# Fitting a Nanobody to a Sterol Carrier Protein

A surface that mixes hydrophobic and charged side chains poses a chemical problem. A binder gains by shielding the hydrophobic groups from water, but pays for any charge it buries without a partner. The sterol carrier protein from Sulfobacillus presents such a surface, largely helical, and the binder considered here is a nanobody (VHH).

Target sequence: MNLEDILSRFVDQCNNNQRLQEMNRDWTRRIQLVADDAPVRYWIRSEAGQLTAGRGELDGVDLEVRAPLAILEGVFSGAMSPTEPYNAGDLMVRGHQDDVMRLDIITLLIWGE

Starting nanobody: EVQLVESGGGLVQPGGSLTLSCAASGFTFSENFMAWYRQAPGKKRELVAGIYNESLIIYMDSVKGRFTISRDNAKNSVYLQMNSLRAEDTAVYYCARHPPRFGPSDLPYISWGQGTLVTVSS

Computed backbone of the complex, before any changes:
């Protein structure tokens, strides 16, 4: 399962979660995912409590998550907590702290860590 | 050193109210998601409510409309106002600090208070 398929499943789970839909209703954001070790980029968009994902680059990025592809796959599939790779410097996040925290809580509610 | 100190638990009649408080120290309070969990005898610990700021608040379904979580960043405190209490709300209530997982964290593990007992009984 590649990262594109993993992200599709992740956003579907978020979109089937009523608490996340309510939490995110006023959160309109563009999130860029960048694989450090592959020539690919992915994105997640949040709008009106719904998330979508796709391949490619976005304009007007609010958040950027950068890591090796395997780490992005592990984090967004729920196989890996982002904590250890972040502390090791293998996963980097840029963006407003409030937005970073919301992404964190979204993954917590979906994967239960 | 992280410290989370709960208070406000006690014995209350069904339909009554309690306010739980959690005083926090040892970390940058405003940058952390704060939560109340509870654990009833023989049950797993469950998330009751969580708050980062006014735009990021969550509740478990069974407490919506009855419980209100709030925080005061100037006092490093988080609160749980519990109204219309029922027997099934009887549990030990724990304050928790969730470290950022996508951000810098000197303390990468969830921190827990010692708990405060809430008993709802006639």
């Amino acid at each position: 399962m590649n990262l594109e398929d993993i992200l599709s499943r992740f956003v579907d789970q978020c979109n089937n979660n009523q608490r996340l839909q309510e939490m995110n209703r006023d959160w309109t954001r563009r999130i860029q995912l960048v694989a450090d070790d592959a020539p690919v980029r992915y994105w997640i968009r949040s709008e009106a409590g719904q998330l979508t994902a796709g391949r490619g680059e976005l304009d007007g990025v609010d958040l950027e998550v950068r890591a090796p592809l395997a780490i992005l796959e592990g984090v967004f599939s729920g196989a890996m907590s982002p904590t250890e790779p972040y502390n090791a410097g293998d996963l980097m996040v840029r963006g407003h702290q409030d937005d970073v925290m919301r992404l964190d809580i979204i993954t917590l509610l979906i994967w239960g860590e | 050193e992280v410290q989370l100190v709960e208070s406000g638990g006690g014995l209350v009649q069904p339909g009554g109210s309690l306010t739980l408080s959690c005083a926090a120290s040892g970390f940058t309070f405003s940058e952390n998601f704060m939560a109340w969990y509870r654990q009833a005898p023989g049950k797993k610990r469950e998330l009751v409510a969580g708050i980062y700021n006014e735009s990021l608040i969550i509740y478990m379904d069974s407490v919506k409309g009855r419980f209100t979580i709030s925080r005061d960043n100037a006092k490093n405190s988080v609160y749980l106002q519990m109204n219309s209490l029922r027997a099934e709300d009887t549990a030990v209530y724990y304050c928790a600090r969730h470290p950022p997982r996508f951000g810098p964290s000197d303390l990468p593990y969830i921190s827990w208070g010692q708990g405060t007992l809430v008993t709802v009984s006639s």

All structures and binding effects here are computed rather than measured. Residues are numbered sequentially along each chain, not by an antibody scheme. Each variant is made from and compared with the reference, the best design so far, which at first is the starting nanobody.

## 1. Glutamate in place of Pro108

With glutamate in place of Pro108 in CDR3, the binder likely ranks alongside the reference. The proline only grazes target Thr83 and Asn87. Glutamate rests against Thr83 but brings its negative charge near target Glu84, and binder Arg101 loses contact with target Leu108. These small effects may cancel, and proline stays.

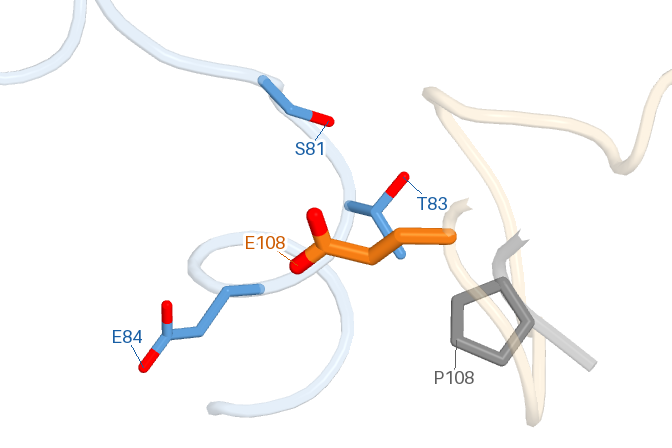
Glutamate (orange) in place of Pro108 (gray), with the old binder laid onto the new pose and target Ser81, Thr83 and Glu84 in blue. In every panel, a dashed line is a polar contact in that particular model; the discussion ignores those that don't recur across predictions.

## 2. Glutamine in place of Asn32

Modeling suggests that the binder retains its affinity with glutamine in place of Asn32. Neither amide makes a lasting contact with the target from this CDR1 position, so the extra methylene group has little to act on. The reference is unchanged.

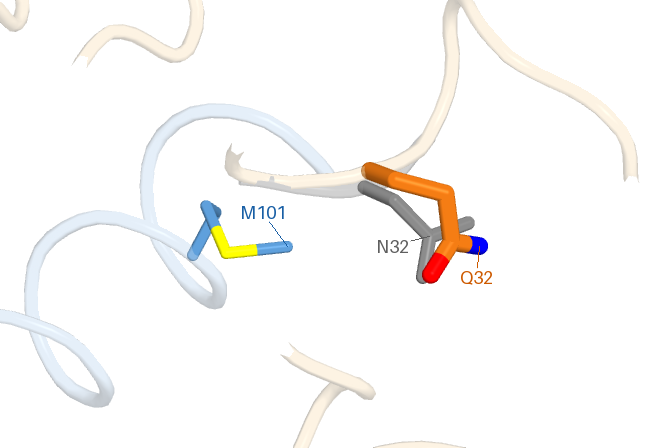
Glutamine in place of Asn32, shown with target Met101.

## 3. Glutamine in place of Arg101

Here glutamine in place of Arg101 keeps predicted binding steady. This CDR3 arginine lies against target Pro82, Asp104 and Leu108, forms a salt bridge with Asp104, and hydrogen-bonds to Asp104 and Thr107.

Glutamine gives up the salt bridge, the bond to the Asp104 backbone and the Leu108 contact. It keeps the bond to Thr107 and adds a backbone-to-backbone bond with target Thr83. A flexible polar side chain apparently can serve here without a charge, although the reference keeps arginine.

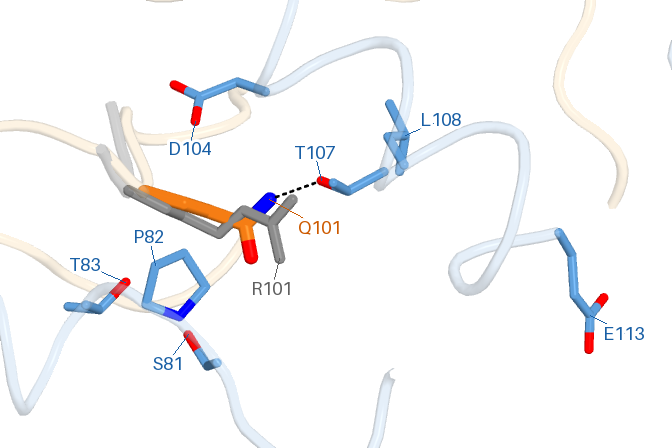
Glutamine in place of Arg101, with target residues including Pro82, Thr83, Asp104 and Thr107.

## 4. Aspartate in place of Phe33

Assessed with aspartate in place of Phe33, the binder is predicted to underperform the reference by a wide margin. The CDR1 ring covers target Ile105, whereas aspartate leaves that hydrophobic side chain and sets a like charge near target Asp104. CDR2 also loosens, with Tyr52, Ser55 and Ile58 all losing interactions. Lost packing and repulsion probably act together, and the mutation is discarded.

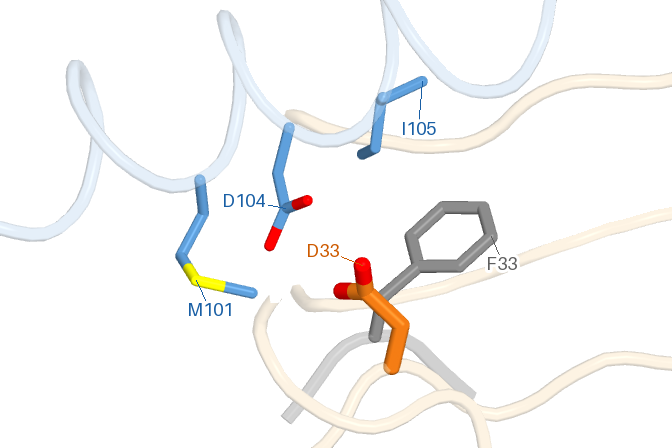
Aspartate in place of Phe33, shown with target Met101, Asp104 and Ile105.

## 5. Aspartate in place of Tyr52

With aspartate in place of Tyr52, the binder likely ranks far below the reference. This CDR2 tyrosine lies against target Asp98 and Met101 and hydrogen-bonds to Asp98. Aspartate keeps only the Met101 contact. Binder Leu56 also parts from Met101, and binder Ser55 and Arg101 lose hydrogen bonds. A short carboxylate seems a poor substitute for a broad ring beside an acidic target residue, and tyrosine stays.

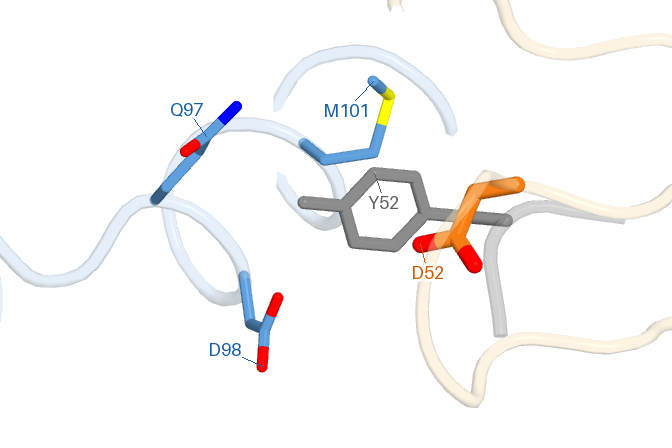
Aspartate in place of Tyr52, shown with target Gln97, Asp98 and Met101.

## 6. Threonine in place of Asn53

Modeling suggests that affinity is retained with threonine in place of Asn53 in CDR2. Both small polar residues merely brush target Asp98. The neighboring binder Tyr52 gains a hydrogen bond to target Gln97 without evident benefit, and the mutation is not kept.

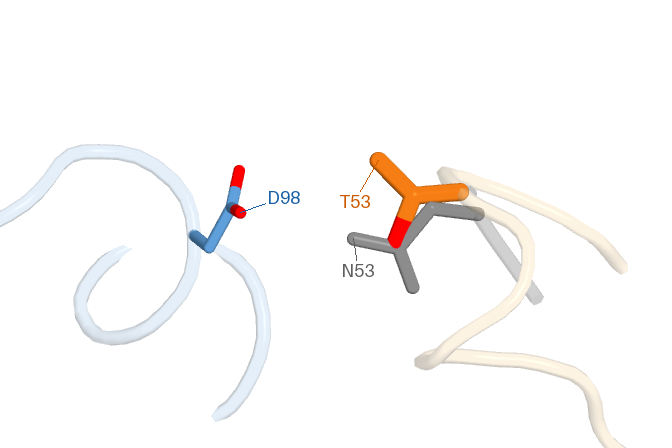
Threonine in place of Asn53, shown with target Asp98.

## 7. Tryptophan in place of Arg101

Here tryptophan in place of Arg101 lowers predicted binding. The indole settles against target Val75, Pro82, Asp104 and Thr107, and the binder backbone still bonds to Asp104. However, the salt bridge and the side-chain hydrogen bonds disappear, while binder Phe102 trades target Thr107 for Leu91. Because glutamine is tolerated without a charge, lost hydrogen bonding or awkward bulk is the likelier cause. Arginine stays.

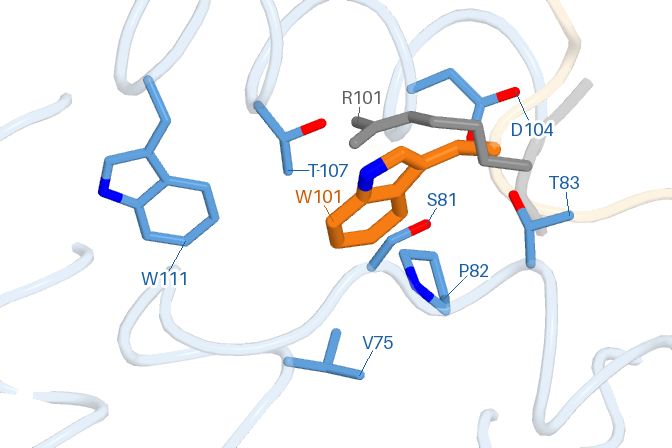
Tryptophan in place of Arg101, with target residues including Val75, Pro82, Asp104 and Thr107.

## 8. Methionine in place of His98

With methionine in place of His98 in CDR3, the modeled binder performs like the reference. Either side chain leans on target Leu108, a natural partner for a nonpolar thioether. Binder Arg101 loses its salt bridge to target Asp104 and its bond to that residue's backbone, again suggesting that the ion pair is dispensable. Histidine remains.

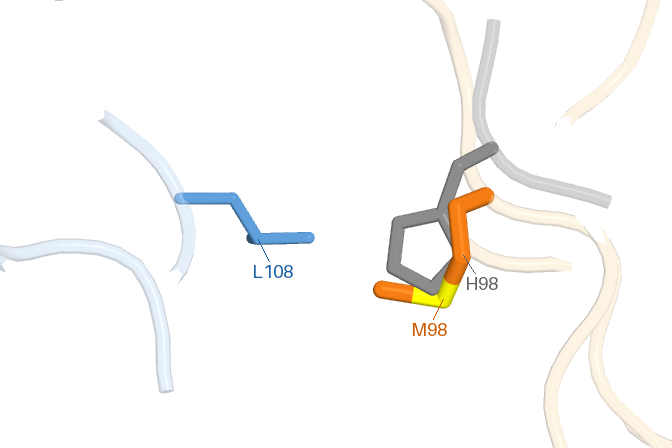
Methionine in place of His98, shown with target Leu108.

## 9. Tyrosine in place of Arg101

With tyrosine in place of Arg101, the binder likely ranks below the reference. Contact with target Pro82 and Asp104 survives, as does the bond from the binder backbone. The ring, despite its hydroxyl, reproduces none of arginine's polar side-chain interactions and misses target Leu108. Both aromatic replacements lack the hydrogen bond to target Thr107 that glutamine preserves, which suggests that this bond matters. The mutation is discarded.

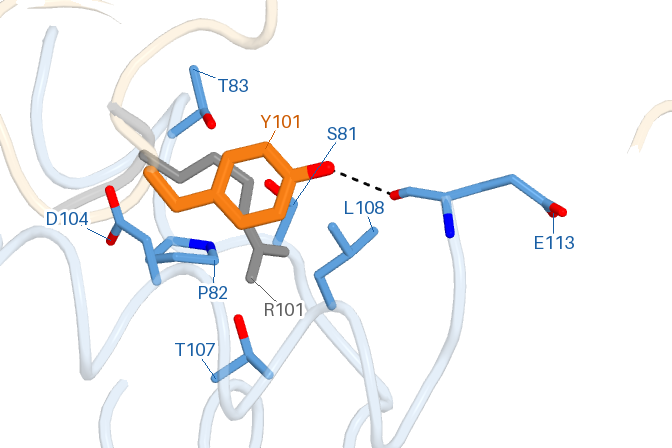
Tyrosine in place of Arg101, with target residues including Pro82, Asp104, Thr107 and Leu108.

## 10. Asparagine in place of Pro100

Modeling suggests that the binder gains affinity with asparagine in place of Pro100. The CDR3 proline hardly reaches target Met101 and Asp104, whereas asparagine sits against Met101. Elsewhere, binder Ile110 gains contact with target Glu113, and binder Arg101 leaves target Leu108.

Proline's ring restricts the backbone, so replacing it may let the loop fit the surface more closely. This variant becomes the reference.

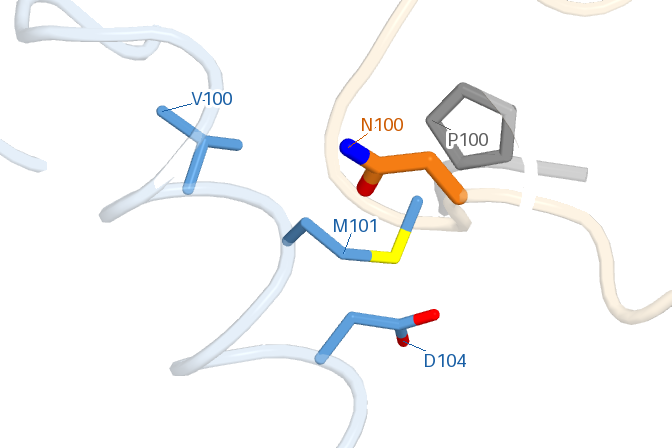
Asparagine in place of Pro100, shown with target Val100, Met101 and Asp104.

## 11. Aspartate in place of Ile58

Here aspartate in place of Ile58 raises predicted binding. The CDR2 isoleucine touches target Met23 and Leu109. Aspartate gives up Met23, keeps Leu109 and forms a salt bridge with target Arg19, which also gains hydrogen bonds to the backbones of binder Leu47 and Tyr59.

The carboxylate plausibly holds the arginine where those backbone groups can reach it. Unlike the aspartates at binder positions 33 and 52, this one has a partner of opposite charge. Asp58 joins Asn100 in the reference.

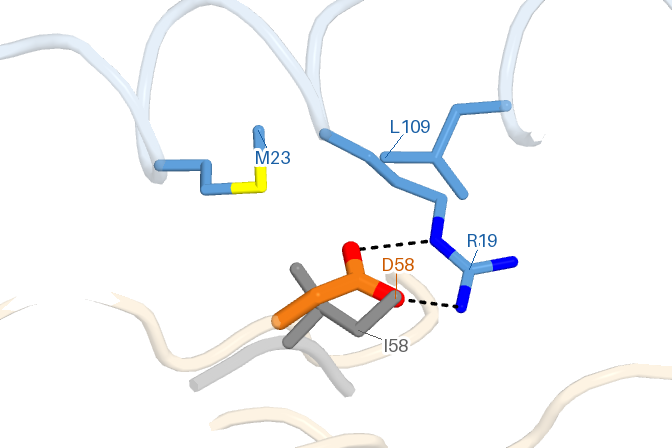
Aspartate in place of Ile58, shown with target Arg19, Met23 and Leu109.

## 12. Alanine in place of Pro99

Assessed with alanine in place of Pro99, the binder is predicted to outperform the reference. Both residues only skim target Asp104, so their own contacts do not explain the gain. Further along CDR3, Arg101 gains a hydrogen bond to the backbone of target Gly112, and binder Tyr109 now touches and hydrogen-bonds to Asp104. The effect is probably indirect, through the shape of the loop. Ala99 is carried forward with Asp58 and Asn100.

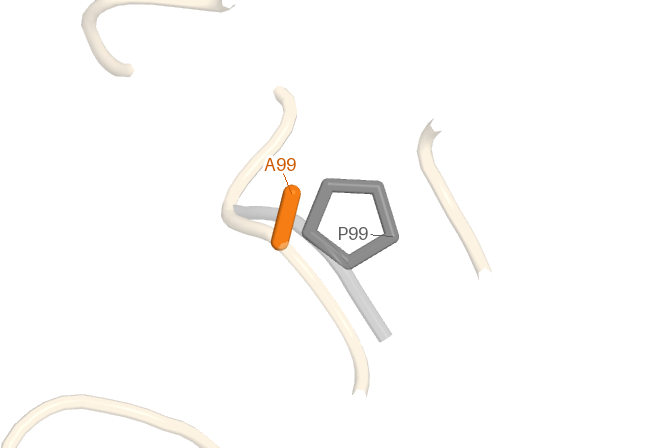
Alanine in place of Pro99, with no target residue close enough to be drawn.

## 13. Phenylalanine in place of Tyr52

With phenylalanine in place of Tyr52, the binder likely ranks alongside the reference. Removing the hydroxyl removes the hydrogen bond to target Asp98, but the ring still covers Asp98 and Met101 and now meets Gln97. Read with variant 5, this suggests that the ring matters more than its hydroxyl. The reference keeps tyrosine.

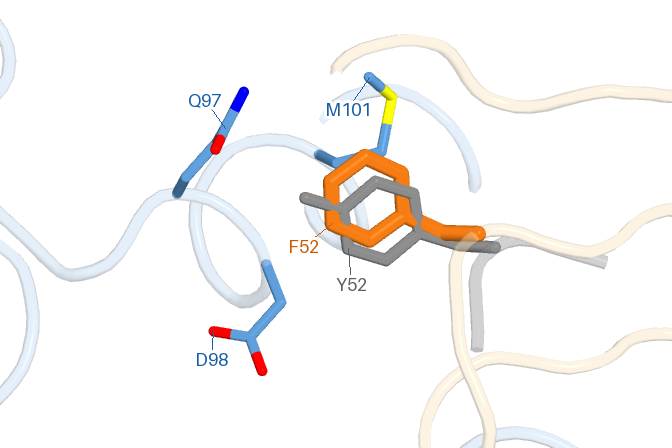
Phenylalanine in place of Tyr52, shown with target Gln97, Asp98 and Met101.

## 14. Leucine in place of Arg101

Modeling suggests that the binder loses a great deal of affinity with leucine in place of Arg101. Leucine still touches target Pro82 and Asp104 and bonds to Asp104 through its backbone. Gone are the salt bridge and the hydrogen bonds to target Thr107 and to the backbones of Thr83, Asp104 and Gly112. Binder Asp58, Asn100 and Ile110 also lose contacts.

A hydrocarbon side chain probably leaves this polar patch without partners. Because the reference has changed, the penalty cannot be compared directly with those for tryptophan and tyrosine. Arginine stays.

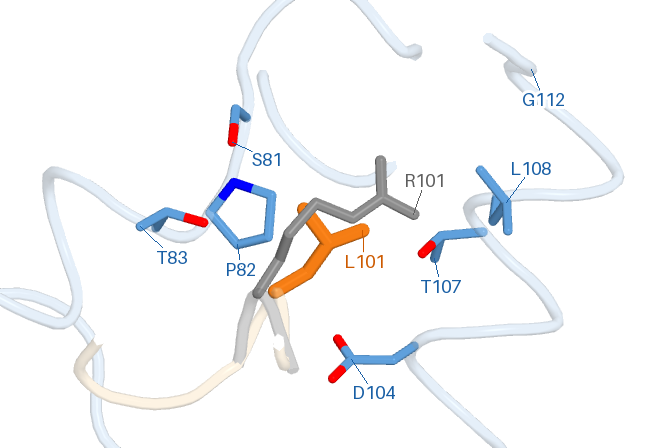
Leucine in place of Arg101, with target residues including Thr83, Asp104, Thr107 and Gly112.

## 15. Valine in place of His98

Here valine in place of His98 keeps predicted binding steady. Histidine rests on target Leu108, while the shorter valine scarcely reaches Asp104, Ile105 or Leu108. Among several shifts elsewhere, binder Tyr109 picks up contact with Leu108, which may compensate. The mutation is not kept.

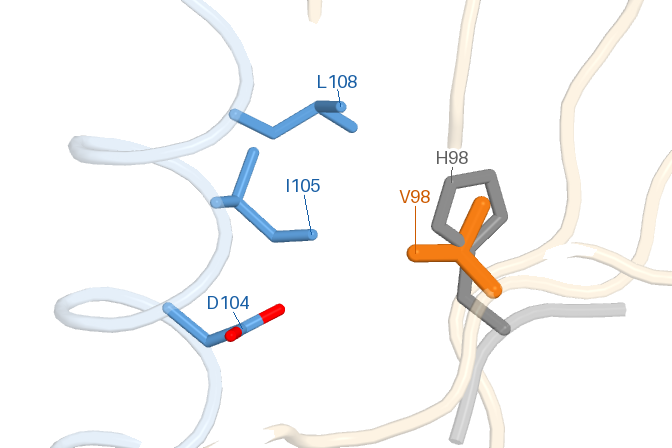
Valine in place of His98, shown with target Asp104, Ile105 and Leu108.

## 16. Tyrosine in place of Ala99

With tyrosine in place of Ala99, the modeled binder performs like the reference. The large ring, like the methyl group, makes only glancing contact with target Asp104. That such different side chains fare alike suggests that the gain in variant 12 comes from removing proline. Alanine stays.

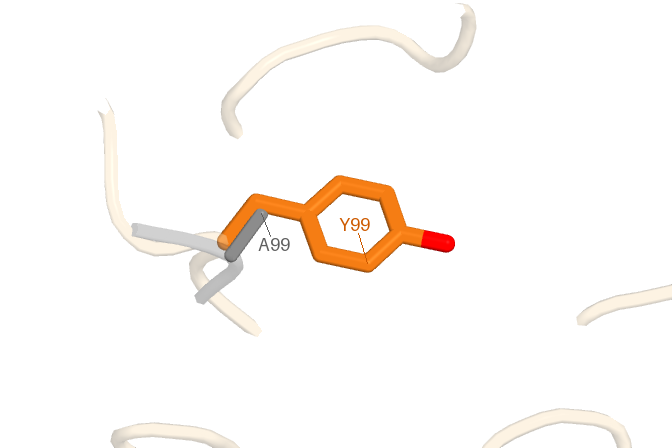
Tyrosine in place of Ala99, with no target residue near enough to be shown.

## 17. Histidine in place of Tyr109

With histidine in place of Tyr109, the binder likely ranks alongside the reference. The CDR3 tyrosine touches target Asp104 and Glu113 and hydrogen-bonds to Asp104, whereas histidine holds no consistent contact. New bonds from the backbones of binder Arg101 and Ser105 to target Thr83 and Asn87, respectively, may offset the loss, or the tyrosine's contacts may simply contribute little. The reference is unchanged.

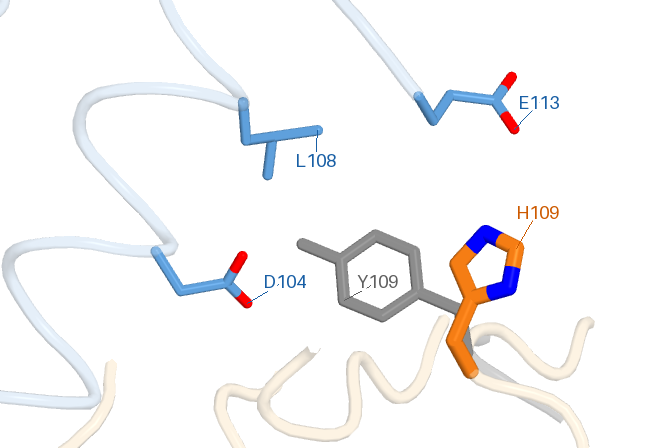
Histidine in place of Tyr109, shown with target Asp104, Leu108 and Glu113.

## 18. Aspartate in place of Ser55

Modeling suggests that the binder retains its affinity with aspartate in place of Ser55. Either residue hydrogen-bonds to target Arg102 through the CDR2 backbone. The carboxylate forms no salt bridge, so a nearby opposite charge is apparently not enough without suitable geometry. Serine stays.

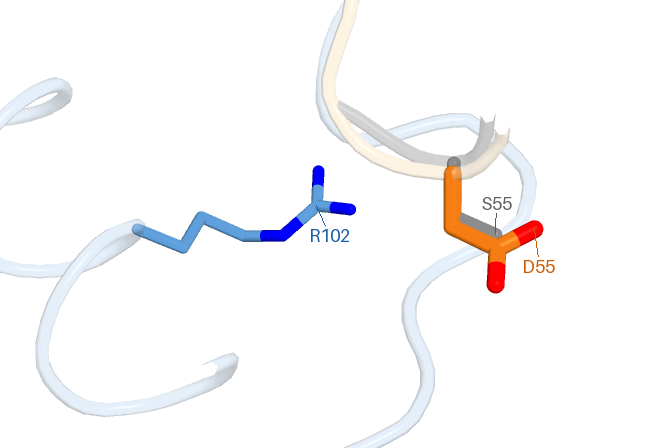
Aspartate in place of Ser55, shown with target Arg102.

## 19. Tryptophan in place of Ser55

Here tryptophan in place of Ser55 keeps predicted binding steady. The backbone bond to target Arg102 persists, and the indole adds no contact. This position seems to act through its main chain, largely indifferent to side-chain size or charge, and the mutation is not kept.

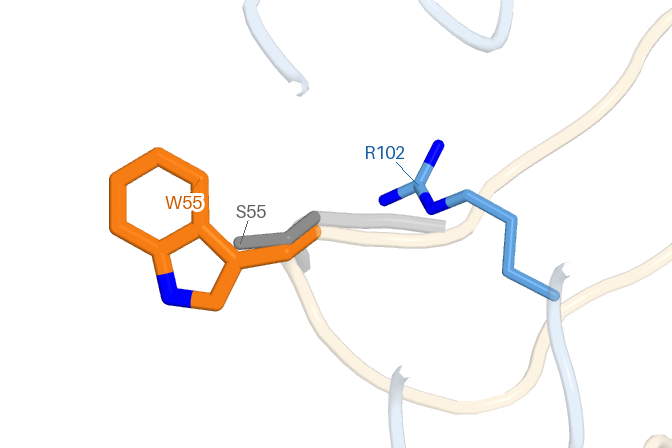
Tryptophan in place of Ser55, shown with target Arg102.

## The highest-ranked design

The best design is variant 12, which carries aspartate in place of Ile58, alanine in place of Pro99 and asparagine in place of Pro100. It ranks far above the starting nanobody in predicted binding, and its interface is modeled with confidence.

Final sequence: EVQLVESGGGLVQPGGSLTLSCAASGFTFSENFMAWYRQAPGKKRELVAGIYNESLIDYMDSVKGRFTISRDNAKNSVYLQMNSLRAEDTAVYYCARHANRFGPSDLPYISWGQGTLVTVSS

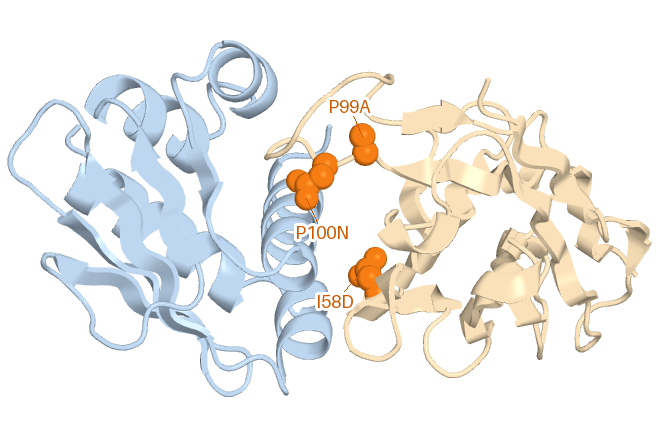
The whole final complex, with the target in pale blue, the binder in pale orange and the side chains that differ from the start as orange spheres.

## What this target wants from a binder

The predictions favor aromatic rings at binder positions 33 and 52, covering target Met101 and Ile105, with either tyrosine or phenylalanine serving at 52. At binder position 101 they favor a flexible polar side chain that can hydrogen-bond to target Thr107: arginine, or glutamine at least in the starting design. They also favor aspartate at 58, paired with target Arg19, and a CDR3 without the prolines at 99 and 100, with alanine or tyrosine at the former and asparagine at the latter.

Binder Leu56 and Phe102 sit against largely hydrophobic target surfaces, and framework Lys64 pairs with target Glu22, but no variant tests their importance. Binder positions 32, 53, 55, 98, 108 and 109 tolerate the replacements tried without predicted gain.

The predictions disfavor aspartate in place of the rings at 33 and 52, close to the target's own carboxylates, and aromatic or aliphatic side chains at 101. On this mixed surface, they favor keeping hydrophobic patches covered and adding a charge where it can reach a partner.